Interviewer: The target is a PPOX class F420-dependent oxidoreductase from a Candidatus Bathyarchaeota archaeon.

Target sequence: METRNTTQPAGVDPPTAKLADLAAEQYLVIETYRKNGDPVRTPVWFVEHQGIIYVRTNRDTGKVKRIRRNPHVRIAPSTARGIPKSDWIEAEAIIIASEGEAKAAFSLLKTKYGIQYRLIRFIHWLQTRKDRSVALRIRI

Starting minibinder: MAKKRKFTEEQEKFAEAFLNLPENPDYDYEVVAKLLFYEVLPDKIEELLEALRAADSGDPEAIRRFIRLAKKYYRELRRELRRRLRERRRQ

Predicted complex (target, then binder):
């Protein structure tokens, strides 16, 4: 049930309003944790679809290793450099095992970011000649 | 805004991630590459986006132009990043 008045600041929005605010953003910063508990913050591209947040990342990143060990994360809308723009949101991140769900997530990301996604993915291919993508499912 | 500037510590980390593709990278390439292109070669990334839009027509010459420019500016970005990293390290 909504517990805030109609003029509540954005940082205390109910969960549905937080998802809507995130959908308009270009970047999230995701905070994952080293084994010793130290936080690591990295900016990511993301898309929100039907209450679920999807992220494409490289399977070889430290964030994937850290999420496999500890799926608890914090997220916030951010600048491209990963500087949070609002309060942290507690969440759970799972590496998507289903090839079909991962492809759907990638398609949503391609639609959201449009031509810049395609350009940067081409540049990545020039550099690596490999596609090591995995998709994350993040639930608030 | 795209003028040559001294790298910050964060920009140095991004440049090294872009250049070296470490075995266990901290950052996703897409975010880093976009940031670096806009900071270092903003007029070139805008030209690449225009060329890619033209290539979407399917015109073979537009496609060839996009690929040529993408390879050229990718190499230019790498060269410039290496130069700026050397410059910062000579502090």
């Amino acid at each position: 049930m909504e517990t805030r008045n109609t003029t509540q600041p954005a940082g205390v929005d109910p969960p549905t309003a937080k998802l809507a605010d995130l959908a308009a953003e270009q970047y999230l910063v995701i905070e994952t944790y080293r084994k010793n508990g130290d936080p690591v913050r990295t900016p990511v591209w993301f898309v929100e679809h039907q209450g679920i947040i999807y992220v494409r990342t490289n399977r070889d990143t430290g964030k994937v290793k850290r999420i496999r060990r500890n799926p608890h994360v914090r997220i916030a809308p951010s600048t491209a450099r990963g500087i949070p723009k609002s309060d942290w949101i507690e969440a759970e991140a799972i590496i998507i095992a289903s090839e079909g769900e991962a492809k759907a997530a990638f398609s949503l990301l391609k639609t959201k970011y449009g031509i810049q996604y395609r350009l940067i993915r081409f540049i990545h291919w020039l550099q690596t000649r490999k596609d090591r993508s995995v998709a994350l499912r993040i639930r608030i | 805004m795209a003028k040559k500037r001294k790298f910050t510590e964060e920009q140095e980390k991004f440049a090294e991630a872009f250049l070296n593709l470490p075995e266990n990278p901290d950052y996703d390439y897409e975010v880093v590459a976009k940031l670096l292109f806009y900071e270092v070669l903003p007029d070139k990334i805008e030209e690449l986006l225009e060329a890619l839009r033209a290539a979407d027509s399917g015109d073979p010459e537009a496609i060839r132009r996009f690929i040529r420019l993408a390879k050229k500016y990718y190499r230019e970005l790498r060269r410039e990043l290496r130069r700026r990293l050397r410059e910062r390290r000579r502090q």

Designer: Every structure and outcome here is a model's prediction, and real binding may differ.

Interviewer: The first round makes two replacements in the binder, F18Y and D28S. What happens?

Designer: The pair is predicted to be neutral, so the starting design remains the parent. In the first helix, Y18 adds a hydrogen bond to target Q127. In the following loop, S28 rests against target V44 but gives up the aspartate's bonds to T57, N58 and K63. Gain and loss may cancel.

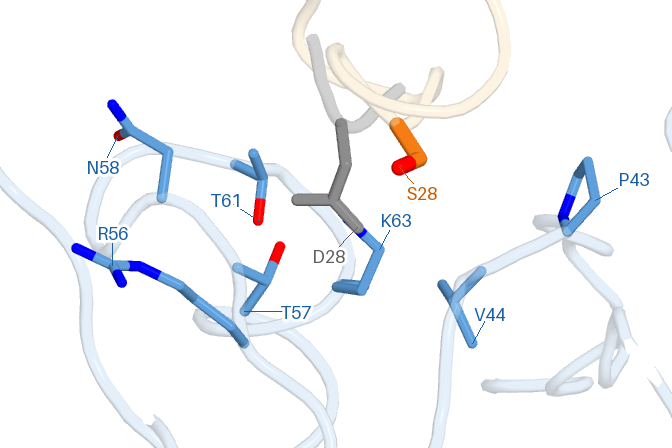
D28S near target V44, T57, N58 and K63, with the old side chain gray, the new one orange and target residues blue. These views use one predicted model apiece and draw its polar contacts as dashes; the text goes by what most predictions agree on, which may be fewer bonds.

Interviewer: What about E39F in the second helix with D56E in the third?

Designer: The design ranks far worse, and the model cannot place it reliably. In the parent, E39 and D56 form salt bridges with target R81 and R118. Phenylalanine cannot form one and glutamate changes the other's reach, so either could be responsible.

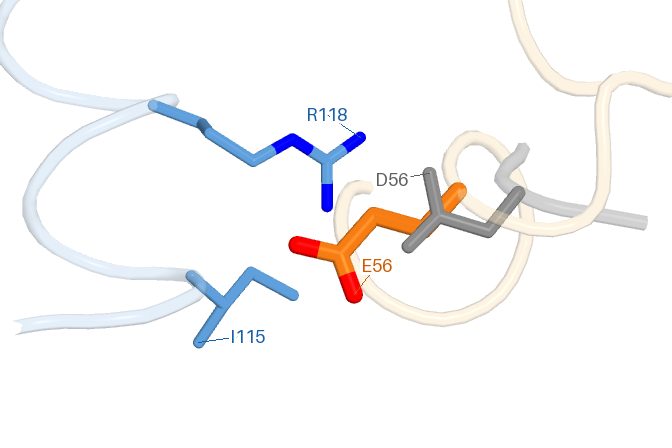
D56E beside target I115 and R118, with the variant laid onto the parent's pose.

Interviewer: And F18N with the loop replacement P25I?

Designer: Predicted binding is greatly reduced. N18 loses the backbone hydrogen bond to target Q127, while I25 lies against target R41 and P43, away from the proline's faint contact with T61 and G62. Removing both an aromatic ring and a rigid proline may reshape this region.

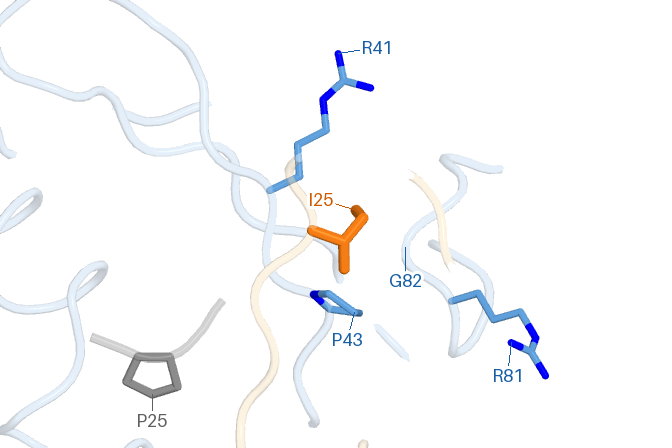
P25I near target R41 and P43, with the old binder laid onto the new pose.

Interviewer: How does A70I fare in the fourth helix?

Designer: It ranks worse. The alanine touches target F122, and isoleucine also reaches L119, I123 and L126. More hydrophobic contact sounds attractive, but a branched side chain may crowd a place where the helices sit close together.

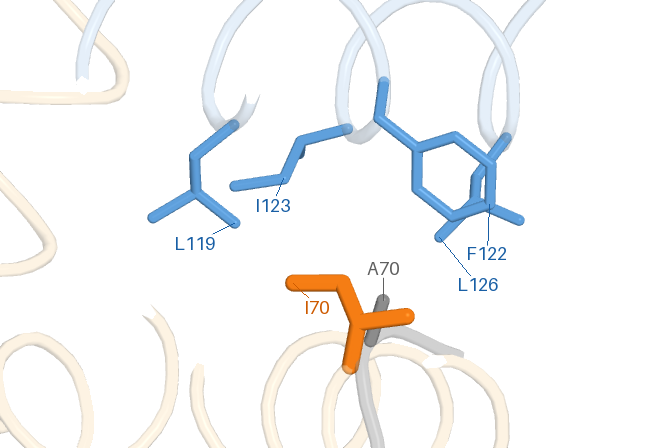
A70I among target L119, F122, I123 and L126.

Interviewer: Next come L19K and L35I, in the first and second helices.

Designer: The modelled interface deteriorates. K19 loses the leucine's marginal contact with target Q127, and the neighbouring F18 loses its backbone bond there. Position 35 shifts from target R81 to A80. Either replacement could account for the decline.

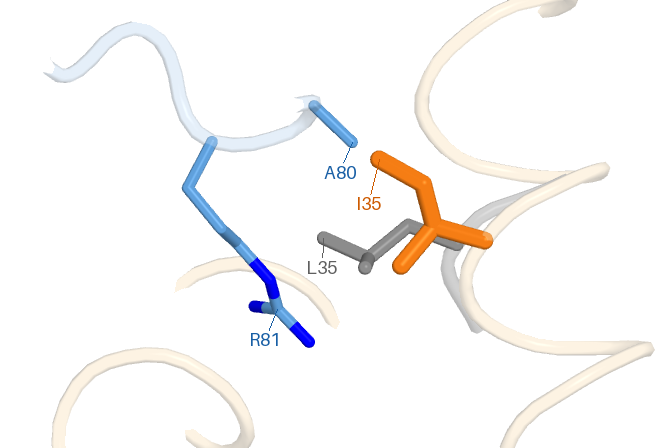
L35I beside target A80 and R81.

Interviewer: What does L49N do in the third helix?

Designer: It is predicted to be deleterious. The leucine covers target I115, Q116 and L119. Asparagine keeps I115 and hydrogen-bonds to Q116, but lets go of L119. The new bond apparently cannot repay the lost hydrophobic packing.

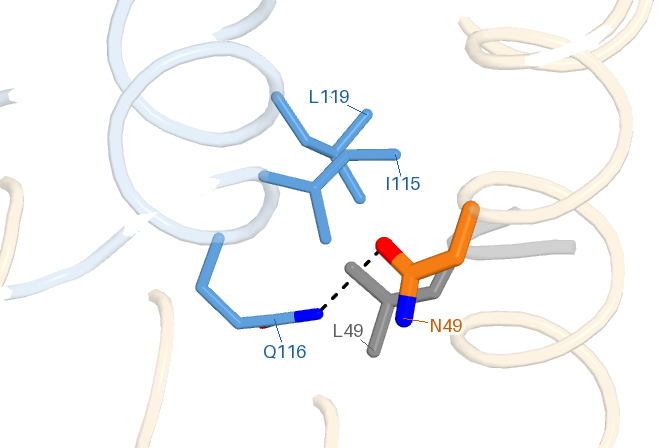
L49N beside target I115, Q116 and L119.

Interviewer: Then E30D in the second helix, with I45Y in the third?

Designer: Predicted binding is improved, and this becomes the parent. D30 keeps the salt bridges to target R56 and R121 with a shorter side chain, and still touches W45 and I120. Binder Y45 lies against target L119, as the isoleucine does. A less flexible acid or a broader ring might help, but their effects cannot be separated.

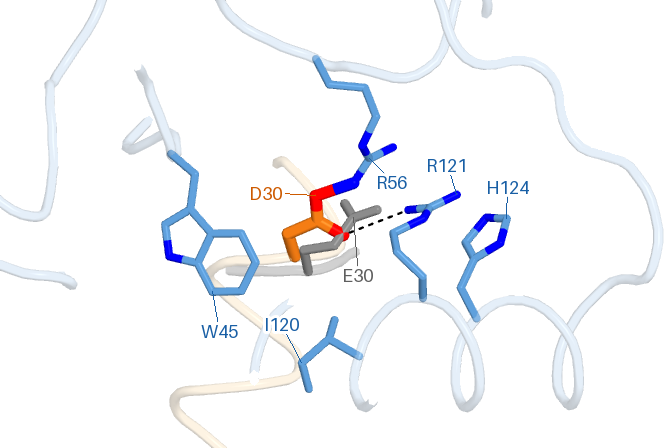
E30D among target W45, R56, I120 and R121.

Interviewer: How does the same shortening work out in E39D?

Designer: This one ranks worse. Both acids form a salt bridge with target R81, so the contacts offer little explanation. Glutamate may reach it more comfortably, and it also favors a helix more than aspartate does.

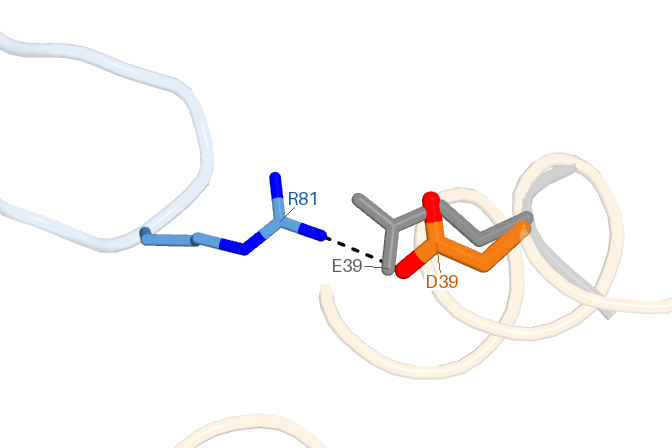
E39D beside target R81.

Interviewer: What about K34Y and L52F, in the second and third helices?

Designer: The modelled interface deteriorates sharply. Y34 stays against target W45 and I120 but loses the lysine's hydrogen bond to Q116. F52 meets the same target residues as the leucine: I115, R118 and L119. The lost bond or the bulk of either ring could be the cause.

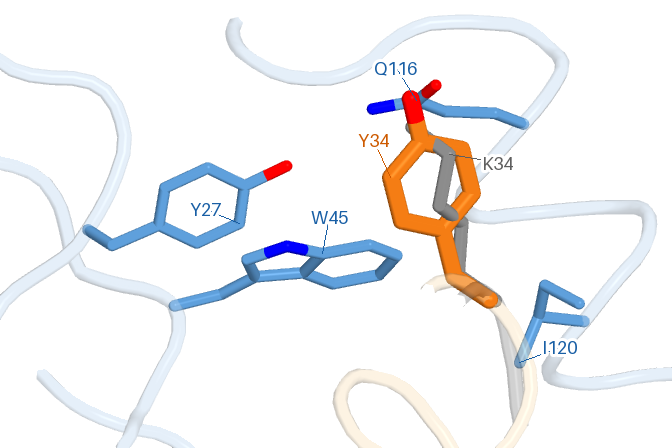
K34Y among target Y27, W45, Q116 and I120.

Interviewer: And Y29E, in the loop just before the second helix?

Designer: It is predicted to be beneficial and is carried forward in the new parent. The tyrosine lies against target H124 and Q127. Glutamate takes different partners, touching target T42, hydrogen-bonding to T57 and forming a salt bridge with K63. Although binder D28 loses its own bond to T57, an acid here seems well matched to this polar, positively charged patch.

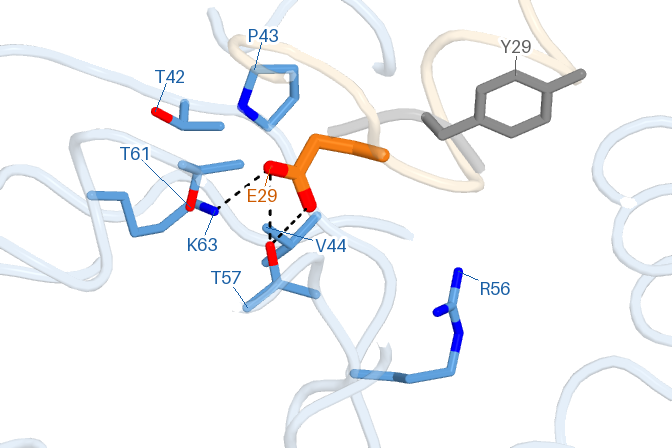
Y29E near target T42, T57 and K63.

Interviewer: What follows from L48V in the third helix?

Designer: Predicted binding is reduced. Both side chains touch target L119, so no partner is lost. Valine is shorter and less suited to a helix, which may loosen the fit.

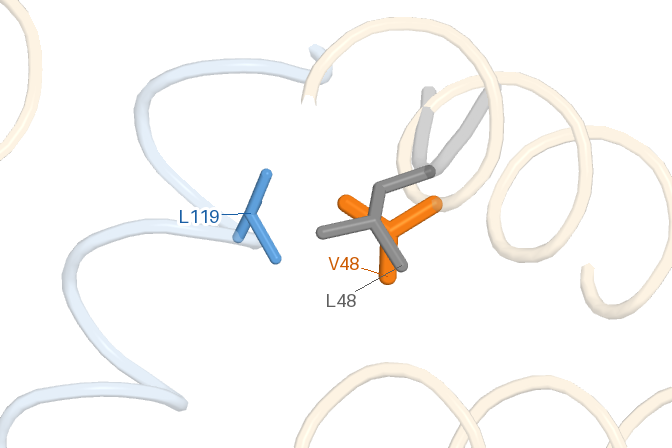
L48V beside target L119.

Interviewer: Suppose the second helix takes D30N and K34M together.

Designer: That ranks worse. N30 makes hydrogen bonds to target R121, H124 and the R56 backbone, but the salt bridges are gone. M34 retains nonpolar contact while losing the lysine's hydrogen bonds to target Y27 and Q116. Charge probably matters at one or both positions.

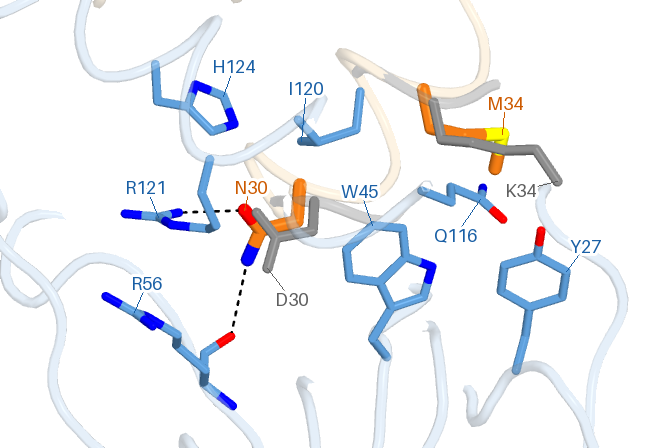
D30N and K34M among target Y27, W45, R56, Q116 and R121.

Interviewer: And A33M in that helix, with L48F?

Designer: The pair is predicted to be strongly deleterious, leaving no dependable binding arrangement. In the parent, A33 sits against target I120 and L48 against L119. Both replacements add bulk, and either might push the helices apart.

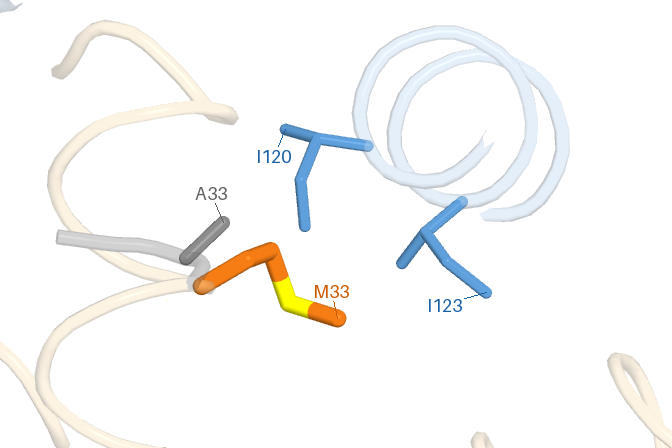
A33M near target I120 and I123, with the variant laid onto the parent's pose.

Interviewer: What does Q11K do in the first helix?

Designer: Predicted binding is essentially unchanged, and the parent stays. The glutamine touches target R81, whereas lysine finds no lasting partner. That contact seems to contribute little.

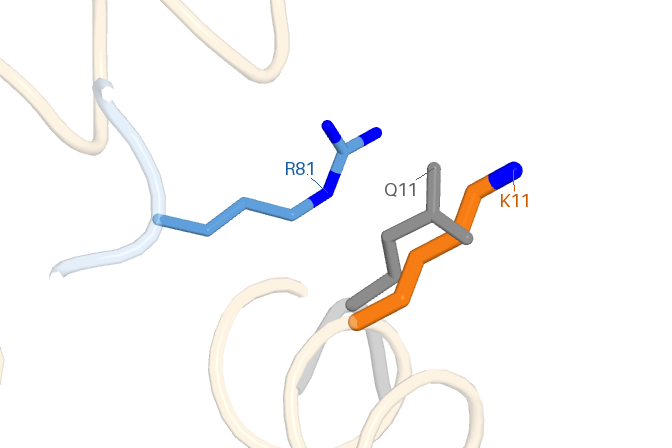
Q11K near target R81.

Interviewer: How about E29A with F37P in the second helix?

Designer: The result ranks far worse. A29 abandons target T42, T57 and K63 for H124, and P37 loses the phenylalanine's contact with target I123. Proline also tends to break helices, so there are several plausible causes.

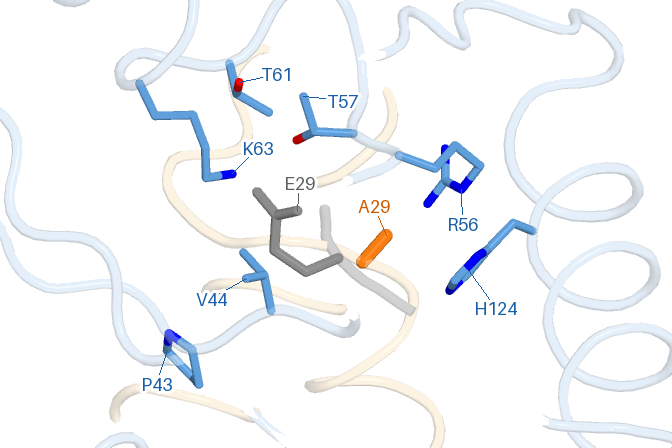
E29A near target T57, K63 and H124.

Interviewer: And E29V alone?

Designer: The modelled interface deteriorates. Valine touches target H124 and can make neither the hydrogen bond to T57 nor the salt bridge to K63. As a single replacement, it strengthens the inference that glutamate's polar contacts matter here.

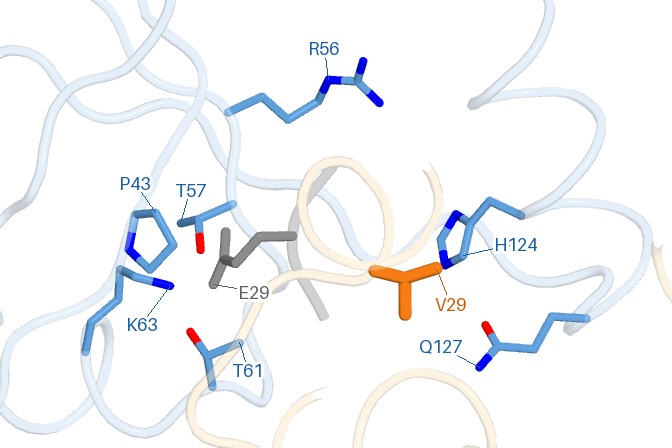
E29V near target T57, K63 and H124.

Interviewer: What happens with L52V and K71Y, in the third and fourth helices?

Designer: Predicted binding is reduced. V52 keeps target I115, R118 and L119 as neighbours, though with less side chain to offer. Y71 only grazes target L126, which the lysine lies against. Packing may weaken at either site.

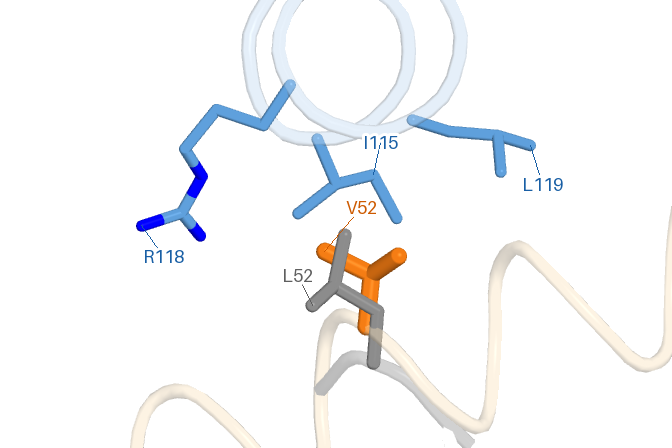
L52V beside target I115, R118 and L119.

Interviewer: What about A70D?

Designer: It is predicted to be strongly deleterious. Aspartate still meets target F122, but brings a charge to a hydrophobic surface, where shedding water is probably costly. Together with the isoleucine result, this suggests position 70 needs to be both small and nonpolar.

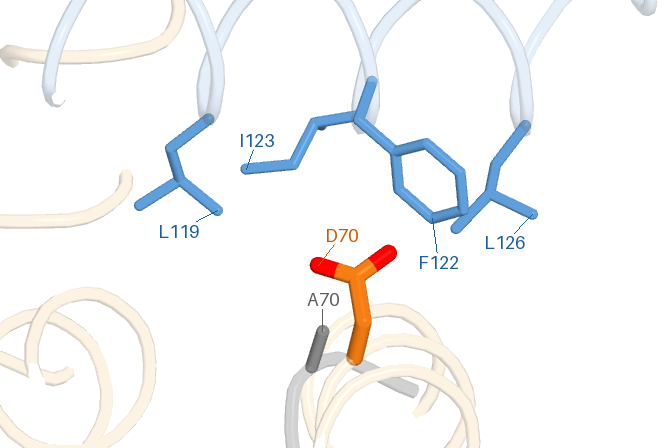
A70D among target L119, F122, I123 and L126.

Interviewer: And D28E with L49M?

Designer: The combination ranks worse. E28 gains a salt bridge to target K63 but loses the aspartate's hydrogen bonds to N58 and H124. M49 keeps the leucine's partners, while binder Y45 loses a hydrogen bond to target Q116. The new bridge apparently does not compensate, though neither replacement can be singled out.

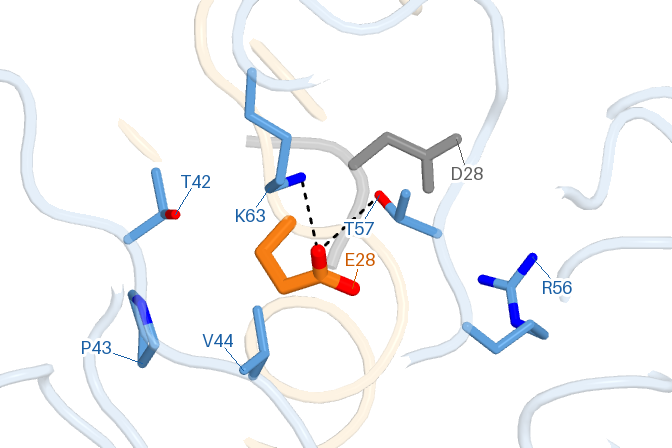
D28E near target T57 and K63, with the old binder laid onto the new pose.

Interviewer: Which design comes out best overall?

Designer: The one carrying Y29E, E30D and I45Y. It ranks far better than the start, and the model is confident of its interface.

Final minibinder: MAKKRKFTEEQEKFAEAFLNLPENPDYDEDVVAKLLFYEVLPDKYEELLEALRAADSGDPEAIRRFIRLAKKYYRELRRELRRRLRERRRQ

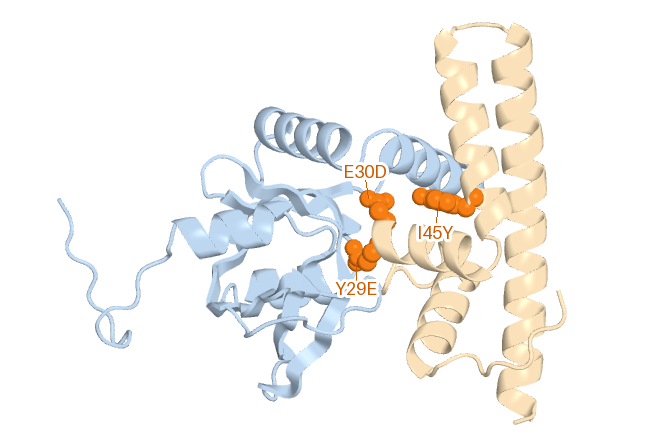
The whole final complex, with the target pale blue, the binder pale orange and side chains that differ from the start as orange spheres.

Interviewer: So what does this target want from a binder?

Designer: The predictions favor acids facing its basic residues. On the binder, that means glutamate at 29 for target T57 and K63, an acid at 30 for R56 and R121, and glutamate over aspartate at 39 for R81. The best design also keeps D56 opposite target R118, with D28 and K34 supplying hydrogen bonds.

They also favor closely fitted hydrophobic side chains along the target helix from I115 to L126. Binder leucines at 48, 49 and 52, along with Y45, gather around target L119. Binder F66, I67 and a small A70 meet F122, while A33 meets I120, and F37 and Y74 meet I123.

The clearest things to avoid are charge or bulk at binder position 70, asparagine at 49, and valine at 29 or 48. Enlarging 33, 34, 48 or 52 and putting proline at 37 also look risky, though that evidence comes only from paired replacements. Matching size and charge appears to count for more than adding contacts.